Target, a translation initiation factor from Chloroflexota (possibly just one domain of it): MPLPAPANPPSNGSGASVRVQRERKGRRGKTVSVITGVPGPEARRQDLLKQLKQKLGTGGALEGDNIVIQGDHRDRAVDLLNQMGYRAKAAGG

Starting binder, a nanobody numbered sequentially along its chain: QVQLQESGGGLVQPGGSLRLSCAASGRNISTDNVSWFRQAPGKEREFVAVAAPDPADSFYADSVQGRFTVSRDDAKNTVYLQMNSLKPEDTAVYYCAIYIKTPYSDGVAYWGQGTQVTVSS

A model of the two together, with the target as the first chain:
Amino acid sequence: MPLPAPANPPSNGSGASVRVQRERKGRRGKTVSVITGVPGPEARRQDLLKQLKQKLGTGGALEGDNIVIQGDHRDRAVDLLNQMGYRAKAAGG
Amino acid sequence: QVQLQESGGGLVQPGGSLRLSCAASGRNISTDNVSWFRQAPGKEREFVAVAAPDPADSFYADSVQGRFTVSRDDAKNTVYLQMNSLKPEDTAVYYCAIYIKTPYSDGVAYWGQGTQVTVSS
């Protein structure tokens, strides 16, 4: 069996960019990290939420199609997402 | 530019073990996270594990947790994937990859060529 070409093993989200941005919630200005653009079914987003909560040591939930993580974890989430094969970038600013 | 070369794949019986190597050249990877992926024929590539510079930061897909372990030999610029208690569903081509990002450009993922692991009677 020939080996696949290195330039093109598909990512978990072919072509789409995942974005992570900071948002402030409520009157006290608590920061959350919002992950948008994760492709695929809700089950994939729920599995990803579970992994992110474990690795970041924090809470979170799905809100619509988005993953919301408590705290300012934008840059760490981008790194974790890329390590897991998503094409993720920081957004905002 | 970094080049990654996997080795150590082969044919093994269920319940057996194999150790894969990911040797890097062109870059010192001692401070990099190196990811392992696998792809079975006709299926999407799936994440397997991350070998972090600090072993406490390494992590695994649920399907391999407790059976696979990553390690590093920084003197050899190499990362390992120890695969124990292998099952037929672990059959795949295994790839290592590193994602490198600069402040001025989109990041680039570098992939090895892959090594075949076959778990079969």
């Amino acid at each position: 069996m020939p080996l696949p070409a290195p330039a093109n093993p598909p990512s978990n989200g072919s072509g789409a960019s995942v974005r992570v941005q900071r948002e402030r919630k409520g009157r006290r200005g608590k920061t959350v990290s919002v992950i948008t653009g994760v492709p695929g079914p809700e089950a994939r987003r729920q599995d990803l939420l579970k992994q992110l909560k474990q690795k970041l040591g924090t809470g979170g939930a799905l809100e619509g199609d988005n993953i919301v993580i408590q705290g300012d974890h934008r840059d760490r989430a981008v790194d974790l997402l890329n390590q897991m094969g998503y094409r993720a970038k920081a957004a905002g600013g | 530019q970094v080049q990654l070369q996997e080795s150590g794949g082969g044919l093994v019986q269920p319940g057996g073990s194999l150790r894969l190597s990911c040797a890097a050249s062109g870059r010192n990877i001692s401070t990099d996270n190196v990811s392992w992926f696998r792809q079975a024929p006709g299926k999407e590539r799936e994440f397997v594990a991350v070998a972090a510079p600090d072993p406490a930061d390494s992590f695994y897909a649920d399907s391999v947790q407790g059976r696979f372990t990553v390690s590093r030999d920084d003197a050899k610029n190499t990362v390992y994937l120890q695969m124990n208690s292998l099952k037929p569903e672990d059959t795949a081509v295994y790839y290592c990859a590193i994602y490198i990002k600069t402040p001025y450009s989109d990041g680039v993922a570098y992939w090895g060529q892959g090594t075949q692991v076959t778990v079969s009677s």

The site combines the target's helical residues K50, K55 and D79 to M84, the stretch from G85 to K89, and a proline-rich N-terminal loop. The binder starts with F37, F47 and F59 gathered around target M84, while its CDR3 reaches target N82 and K89. All structures and binding outcomes here are computed predictions, and none comes from an assay. Each variant is built on and compared with the template, meaning the best design so far.

The first swap is F59E, in CDR2, where the phenylalanine rests against target K55, L80 and M84. Predicted affinity is much lower, and no reliable binding pose emerges. Glutamate probably cannot replace a ring covering leucine and methionine, even with a lysine nearby.

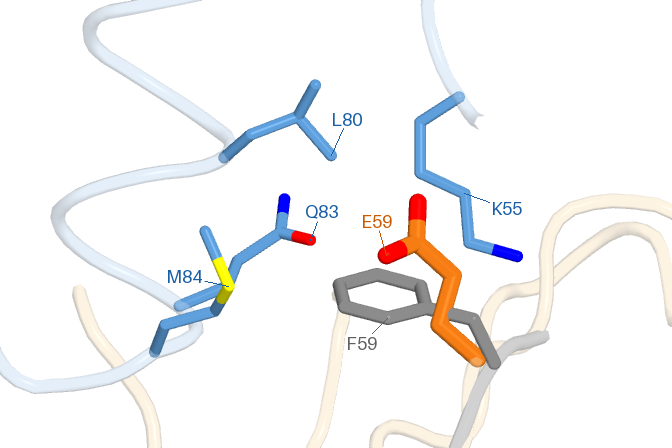
F59E overlaid on the template pose near target K55, L80 and M84, with the old side chain gray, the new one orange and the target blue. Dashes in these pictures mark polar contacts in a single prediction; the text follows the consensus of the predictions, so the two can differ.

Next, V50L, F59N, Y99H and D106W go in together. Binder V50 grazes target Q83, F59 covers the patch just described, Y99 lies against target N82, and D106 forms a salt bridge with target K89. The variant has lower predicted affinity and an uncertain pose. Losing the ring at 59 is a plausible cause, though any of the swaps could contribute.

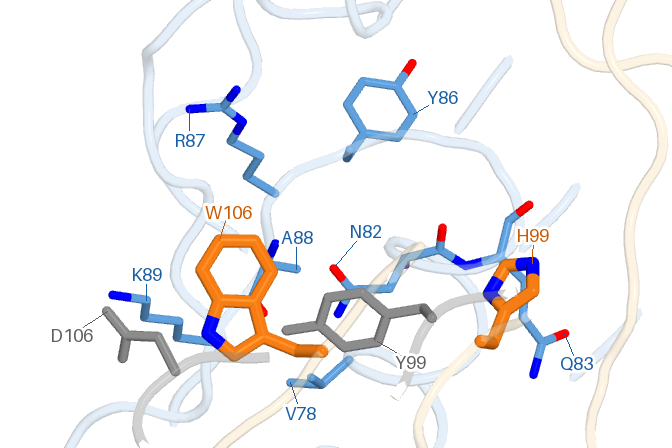
D106W and Y99H overlaid on the template pose, near target N82 and K89.

S35L with Y99F changes a CDR1 serine that hydrogen bonds to the backbone of target Q83, and the tyrosine beside target N82. Predicted affinity drops sharply, with no dependable pose. Leucine cannot make serine's hydrogen bond and may crowd the target backbone.

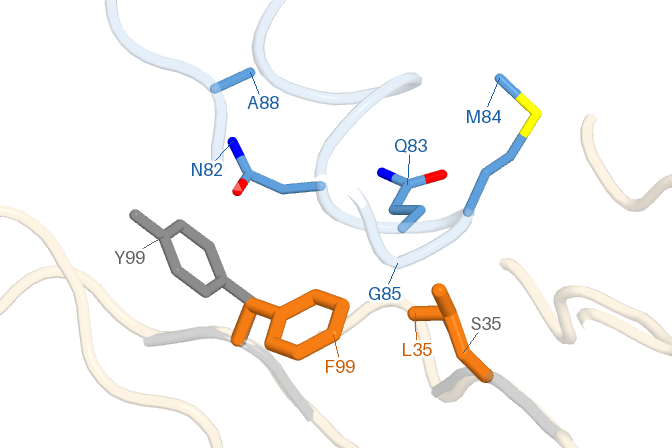
S35L and Y99F overlaid on the template pose, near target N82, Q83 and M84.

S35M with D106S alters the same serine and the aspartate paired with target K89. The result is far lower predicted affinity and an unresolved pose. Both polar links are presumably lost, and their costs cannot be separated.

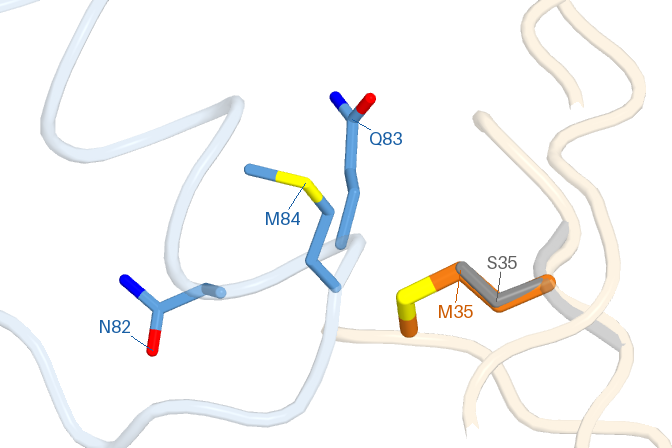
S35M overlaid on the template pose, beside target N82, Q83 and M84.

S35N and D106E replace those same partners of the target's Q83 backbone and K89. Here too, predicted affinity is much lower and the pose is unreliable. Both new residues keep similar chemistry but are larger, so fit may matter as much as polarity.

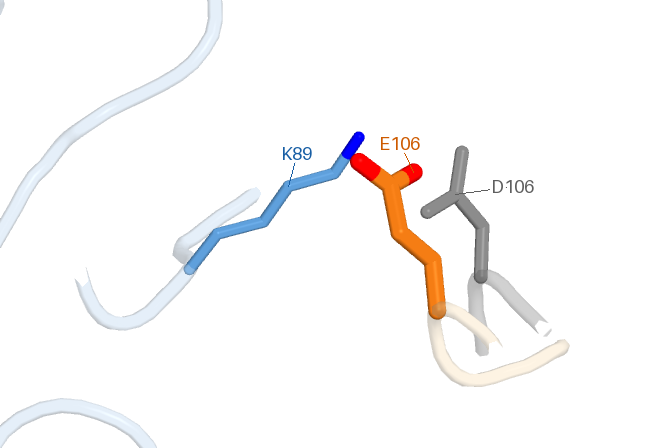
D106E overlaid on the template pose, with target K89.

A109H changes a CDR3 alanine that has no consistent contact with the target. Predicted affinity is higher, and this becomes the template. The histidine sits against target N82 and hydrogen bonds to its backbone. It likely helps by reaching a polar group that alanine could not.

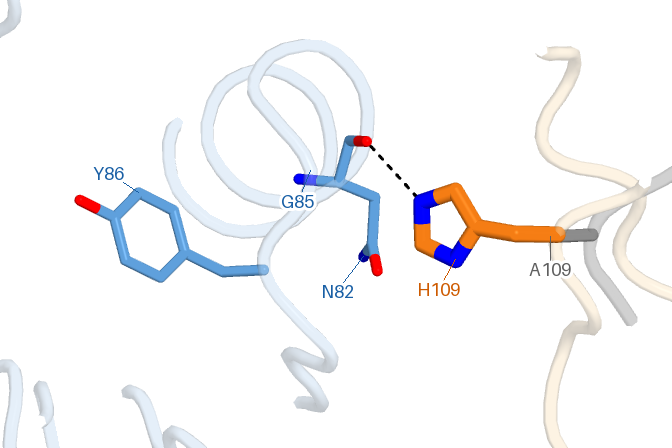
A109H beside target N82, G85 and Y86.

The next variant combines D57A, S58G, Y99G and H109Q. Binder D57 and S58 only brush target K55, whereas Y99 and H109 both touch target N82. Predicted affinity falls a long way, and no clear pose remains. Removing both rings from N82 could explain it, as could loops loosened by the glycines.

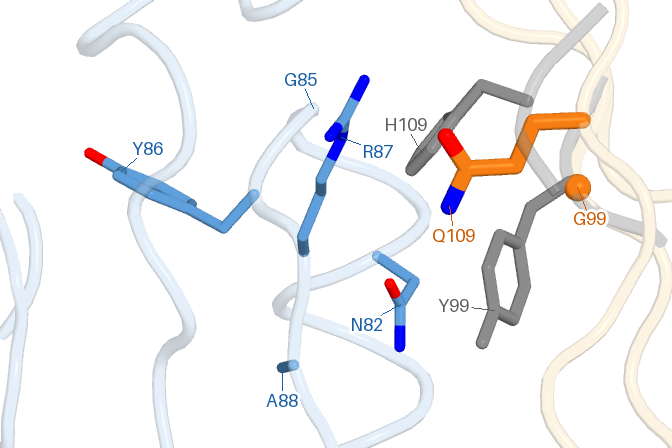
H109Q and Y99G overlaid on the template pose, near target N82, G85 and Y86.

Y99F with S105R trims the hydroxyl from the ring on target N82 and changes a CDR3 serine with no lasting target contact. Predicted affinity is essentially unchanged, so the template stays. F99 still meets N82, and R105 finds no regular partner. Binder H109 gains contact with target G85, while binder K101 loses its salt bridge to target D79. The tyrosine hydroxyl seems dispensable.

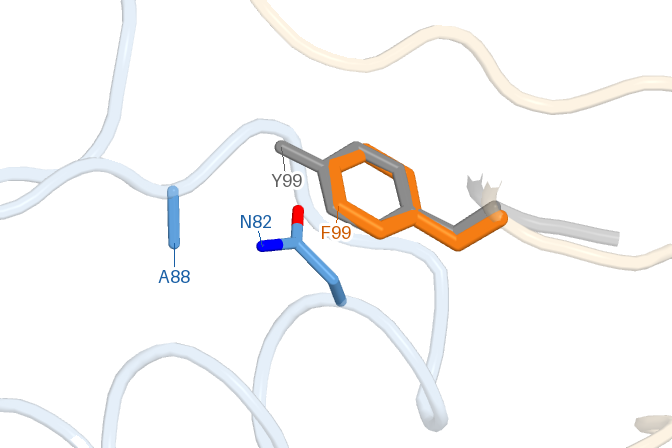
Y99F with target N82 and A88.

S35A, S58G, Y99S and D106N replace the binder residues at the target's Q83 backbone, K55, N82 and K89, respectively. This set gives much lower predicted affinity and no trustworthy pose. Alanine is too small to crowd anything, which suggests the serine hydroxyl itself matters, although the other swaps cloud that reading.

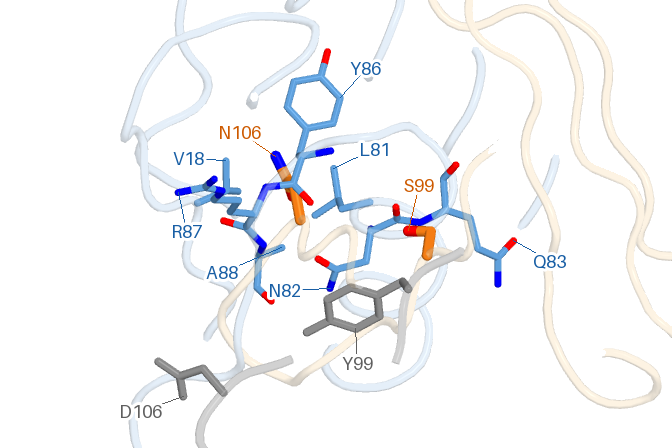
D106N and Y99S overlaid on the template pose, near target N82, R87 and A88.

D57W, F59V, Y99S and D106Q change the aspartate skimming target K55, the rings on target M84 and N82, and the partner of target K89. Again the pose is undetermined, and predicted affinity is far lower. Valine is hydrophobic but perhaps too short to stand in for F59, though that is only one candidate cause.

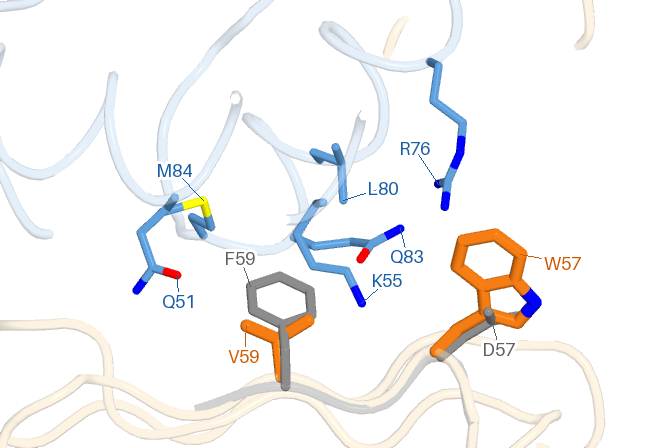
F59V and D57W overlaid on the template pose, near target K55, L80 and M84.

Then come D54N, S58T, Y99F and H109R. Binder D54 has no stable target contact, S58 just reaches target K55, and the other two touch target N82. Predicted affinity is lower. R109 hydrogen bonds to the target backbone at N82 and Y86 and touches G85, the T58 backbone bonds to target K55, and F99 stays on N82. Binder D57 also pairs with target R76, while binder R45 leaves target S11. These mostly added contacts do not explain the decline.

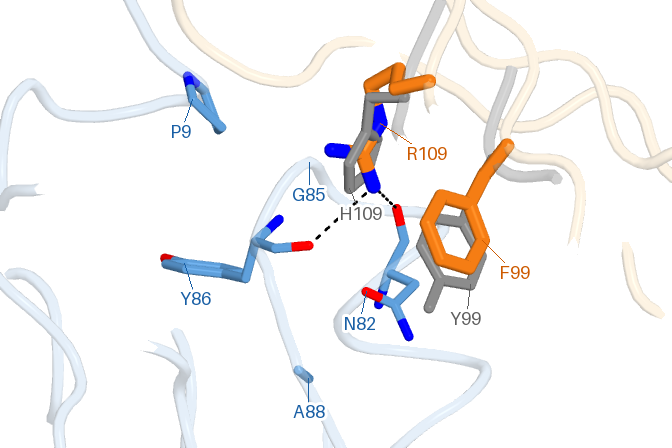
H109R and Y99F with target N82, G85 and Y86.

A56P, S58H, K101R and H109R alter two residues at the fringe of target K55, the lysine paired with target D79, and the histidine on target N82. Predicted affinity comes out lower. P56 and H58 remain marginal, R109 makes the same contacts as before, and binder F59 picks up target Q83. R101 merely grazes target V78, so the lost salt bridge may contribute, as may the arginine at 109.

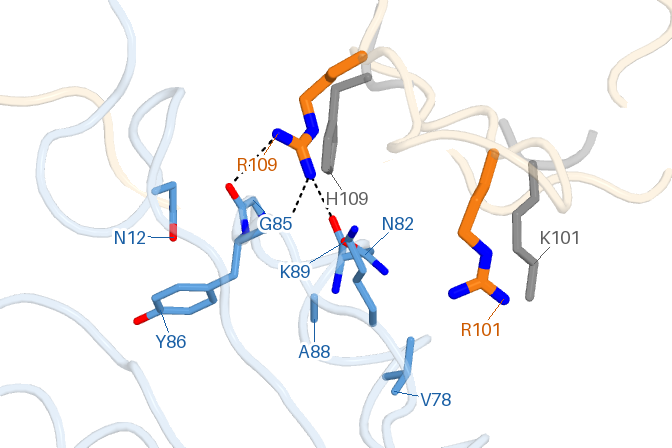
H109R and K101R with target V78, N82, G85 and Y86.

Y99F with H109I changes both rings at target N82, including the one bonded to its backbone. The pair lowers predicted affinity. F99 holds its contact, but I109 makes no consistent one, and binder R45 loses target S11. Since Y99F appeared tolerable earlier, the likelier cause is isoleucine's inability to hydrogen bond.

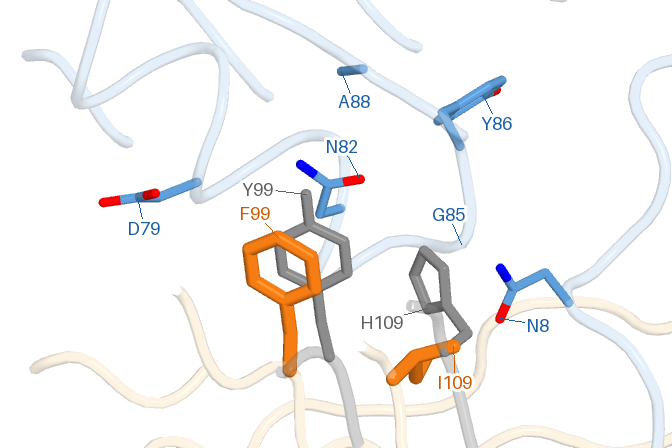
H109I and Y99F with target N82, G85 and Y86.

F59Y and Y99A act on the ring over target K55, L80 and M84 and the ring against target N82. Predicted affinity is lower than the template's. Y59 keeps those contacts and adds a hydrogen bond to target Q83, and A99 still touches N82. Alanine probably covers N82 less well, but a cost from the new hydroxyl cannot be excluded.

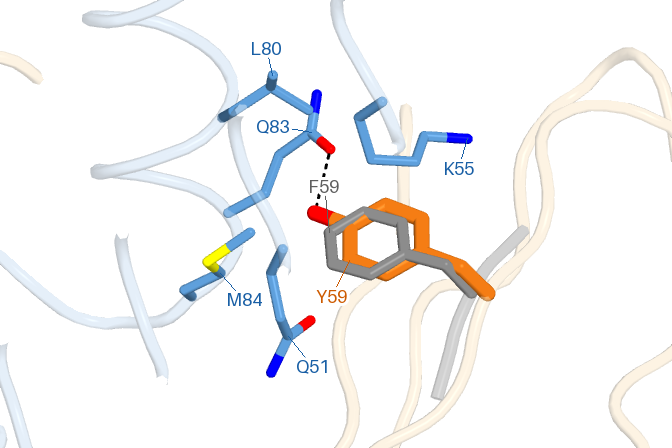
F59Y with target K55, L80, Q83 and M84.

Y99F, S105R, V108W and Y110Q all lie in CDR3, and of the old residues only Y99 has a steady contact, with target N82. Predicted affinity rises, making this the template. F99 stays on N82, and the other new residues have no regular target partner. Binder H109 now lies against target G85 instead of N82 but keeps its hydrogen bond, and binder R45 loses target S11. Y99F and S105R were neutral together, which points to V108W, Y110Q or both, perhaps acting through loop shape.

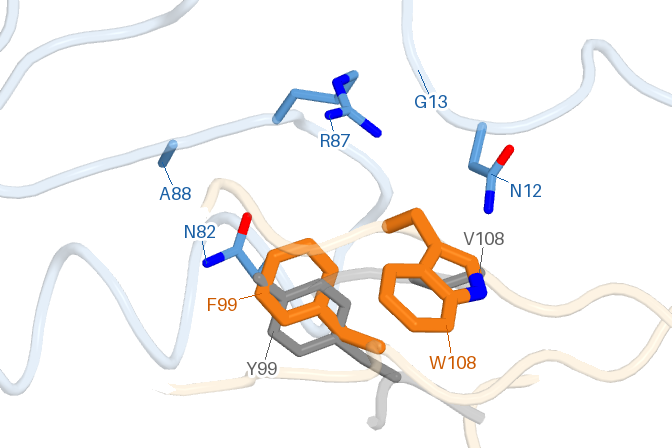
Y99F and V108W with target N12, N82 and R87.

D54N in CDR2 and T102G in CDR3 replace residues with no persistent target contact. The variant has higher predicted affinity and is carried forward. Neither new residue engages the target, but binder Y95 now meets target P6. Binder R105 settles against target K89, despite approaching the like charge of target R74, and binder D106 gives up its salt bridge to K89. Glycine may let CDR3 rearrange, though neither swap is tested alone.

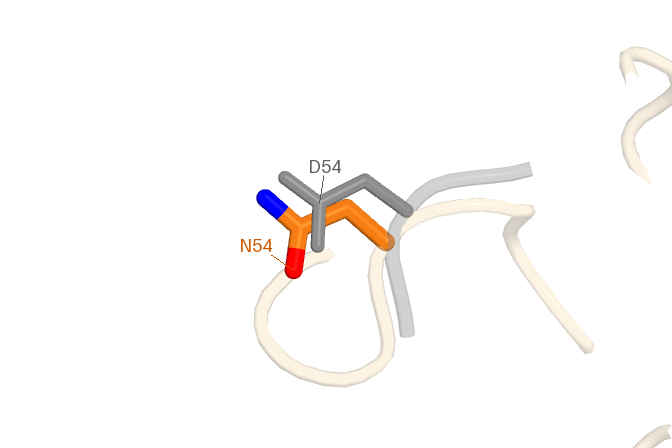
D54N, with no target residue close enough to be drawn.

That variant is the best overall, with a confidently modelled interface and much higher predicted affinity than the start. It carries D54N, Y99F, T102G, S105R, V108W, A109H and Y110Q: QVQLQESGGGLVQPGGSLRLSCAASGRNISTDNVSWFRQAPGKEREFVAVAAPNPADSFYADSVQGRFTVSRDDAKNTVYLQMNSLKPEDTAVYYCAIFIKGPYRDGWHQWGQGTQVTVSS

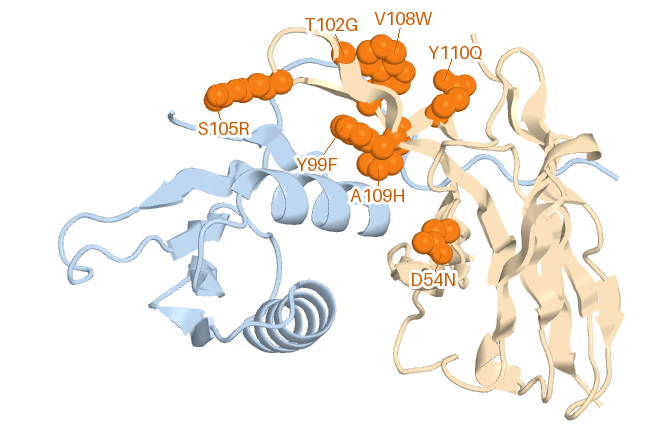
The final complex, with the target pale blue, the binder pale orange and side chains that differ from the start as orange spheres.

For this target, the predictions favor aromatic cover over M84 and its neighbors, supplied by binder F37, F47 and F59. They also favor a small hydroxyl at binder 35 for the target's Q83 backbone, a ring at 99 against target N82, and histidine at 109 to bond to the N82 backbone. Around that core, binder E44, D62, K101 and D106 pair with target R44, K50, D79 and R87, respectively. Binder R105 bonds to the target backbone at A90 and G92, while framework V93, Y95 and W111 meet the target's N-terminal prolines.

The predictions argue against a non-aromatic residue at binder 59, most clearly glutamate. Replacing S35, D106 or H109, or shrinking the ring at 99, also goes with lower predicted affinity, although always alongside other swaps. Extra hydrogen bonds do not guarantee a predicted gain, and the most promising places to vary are CDR3 positions that do not yet touch the target.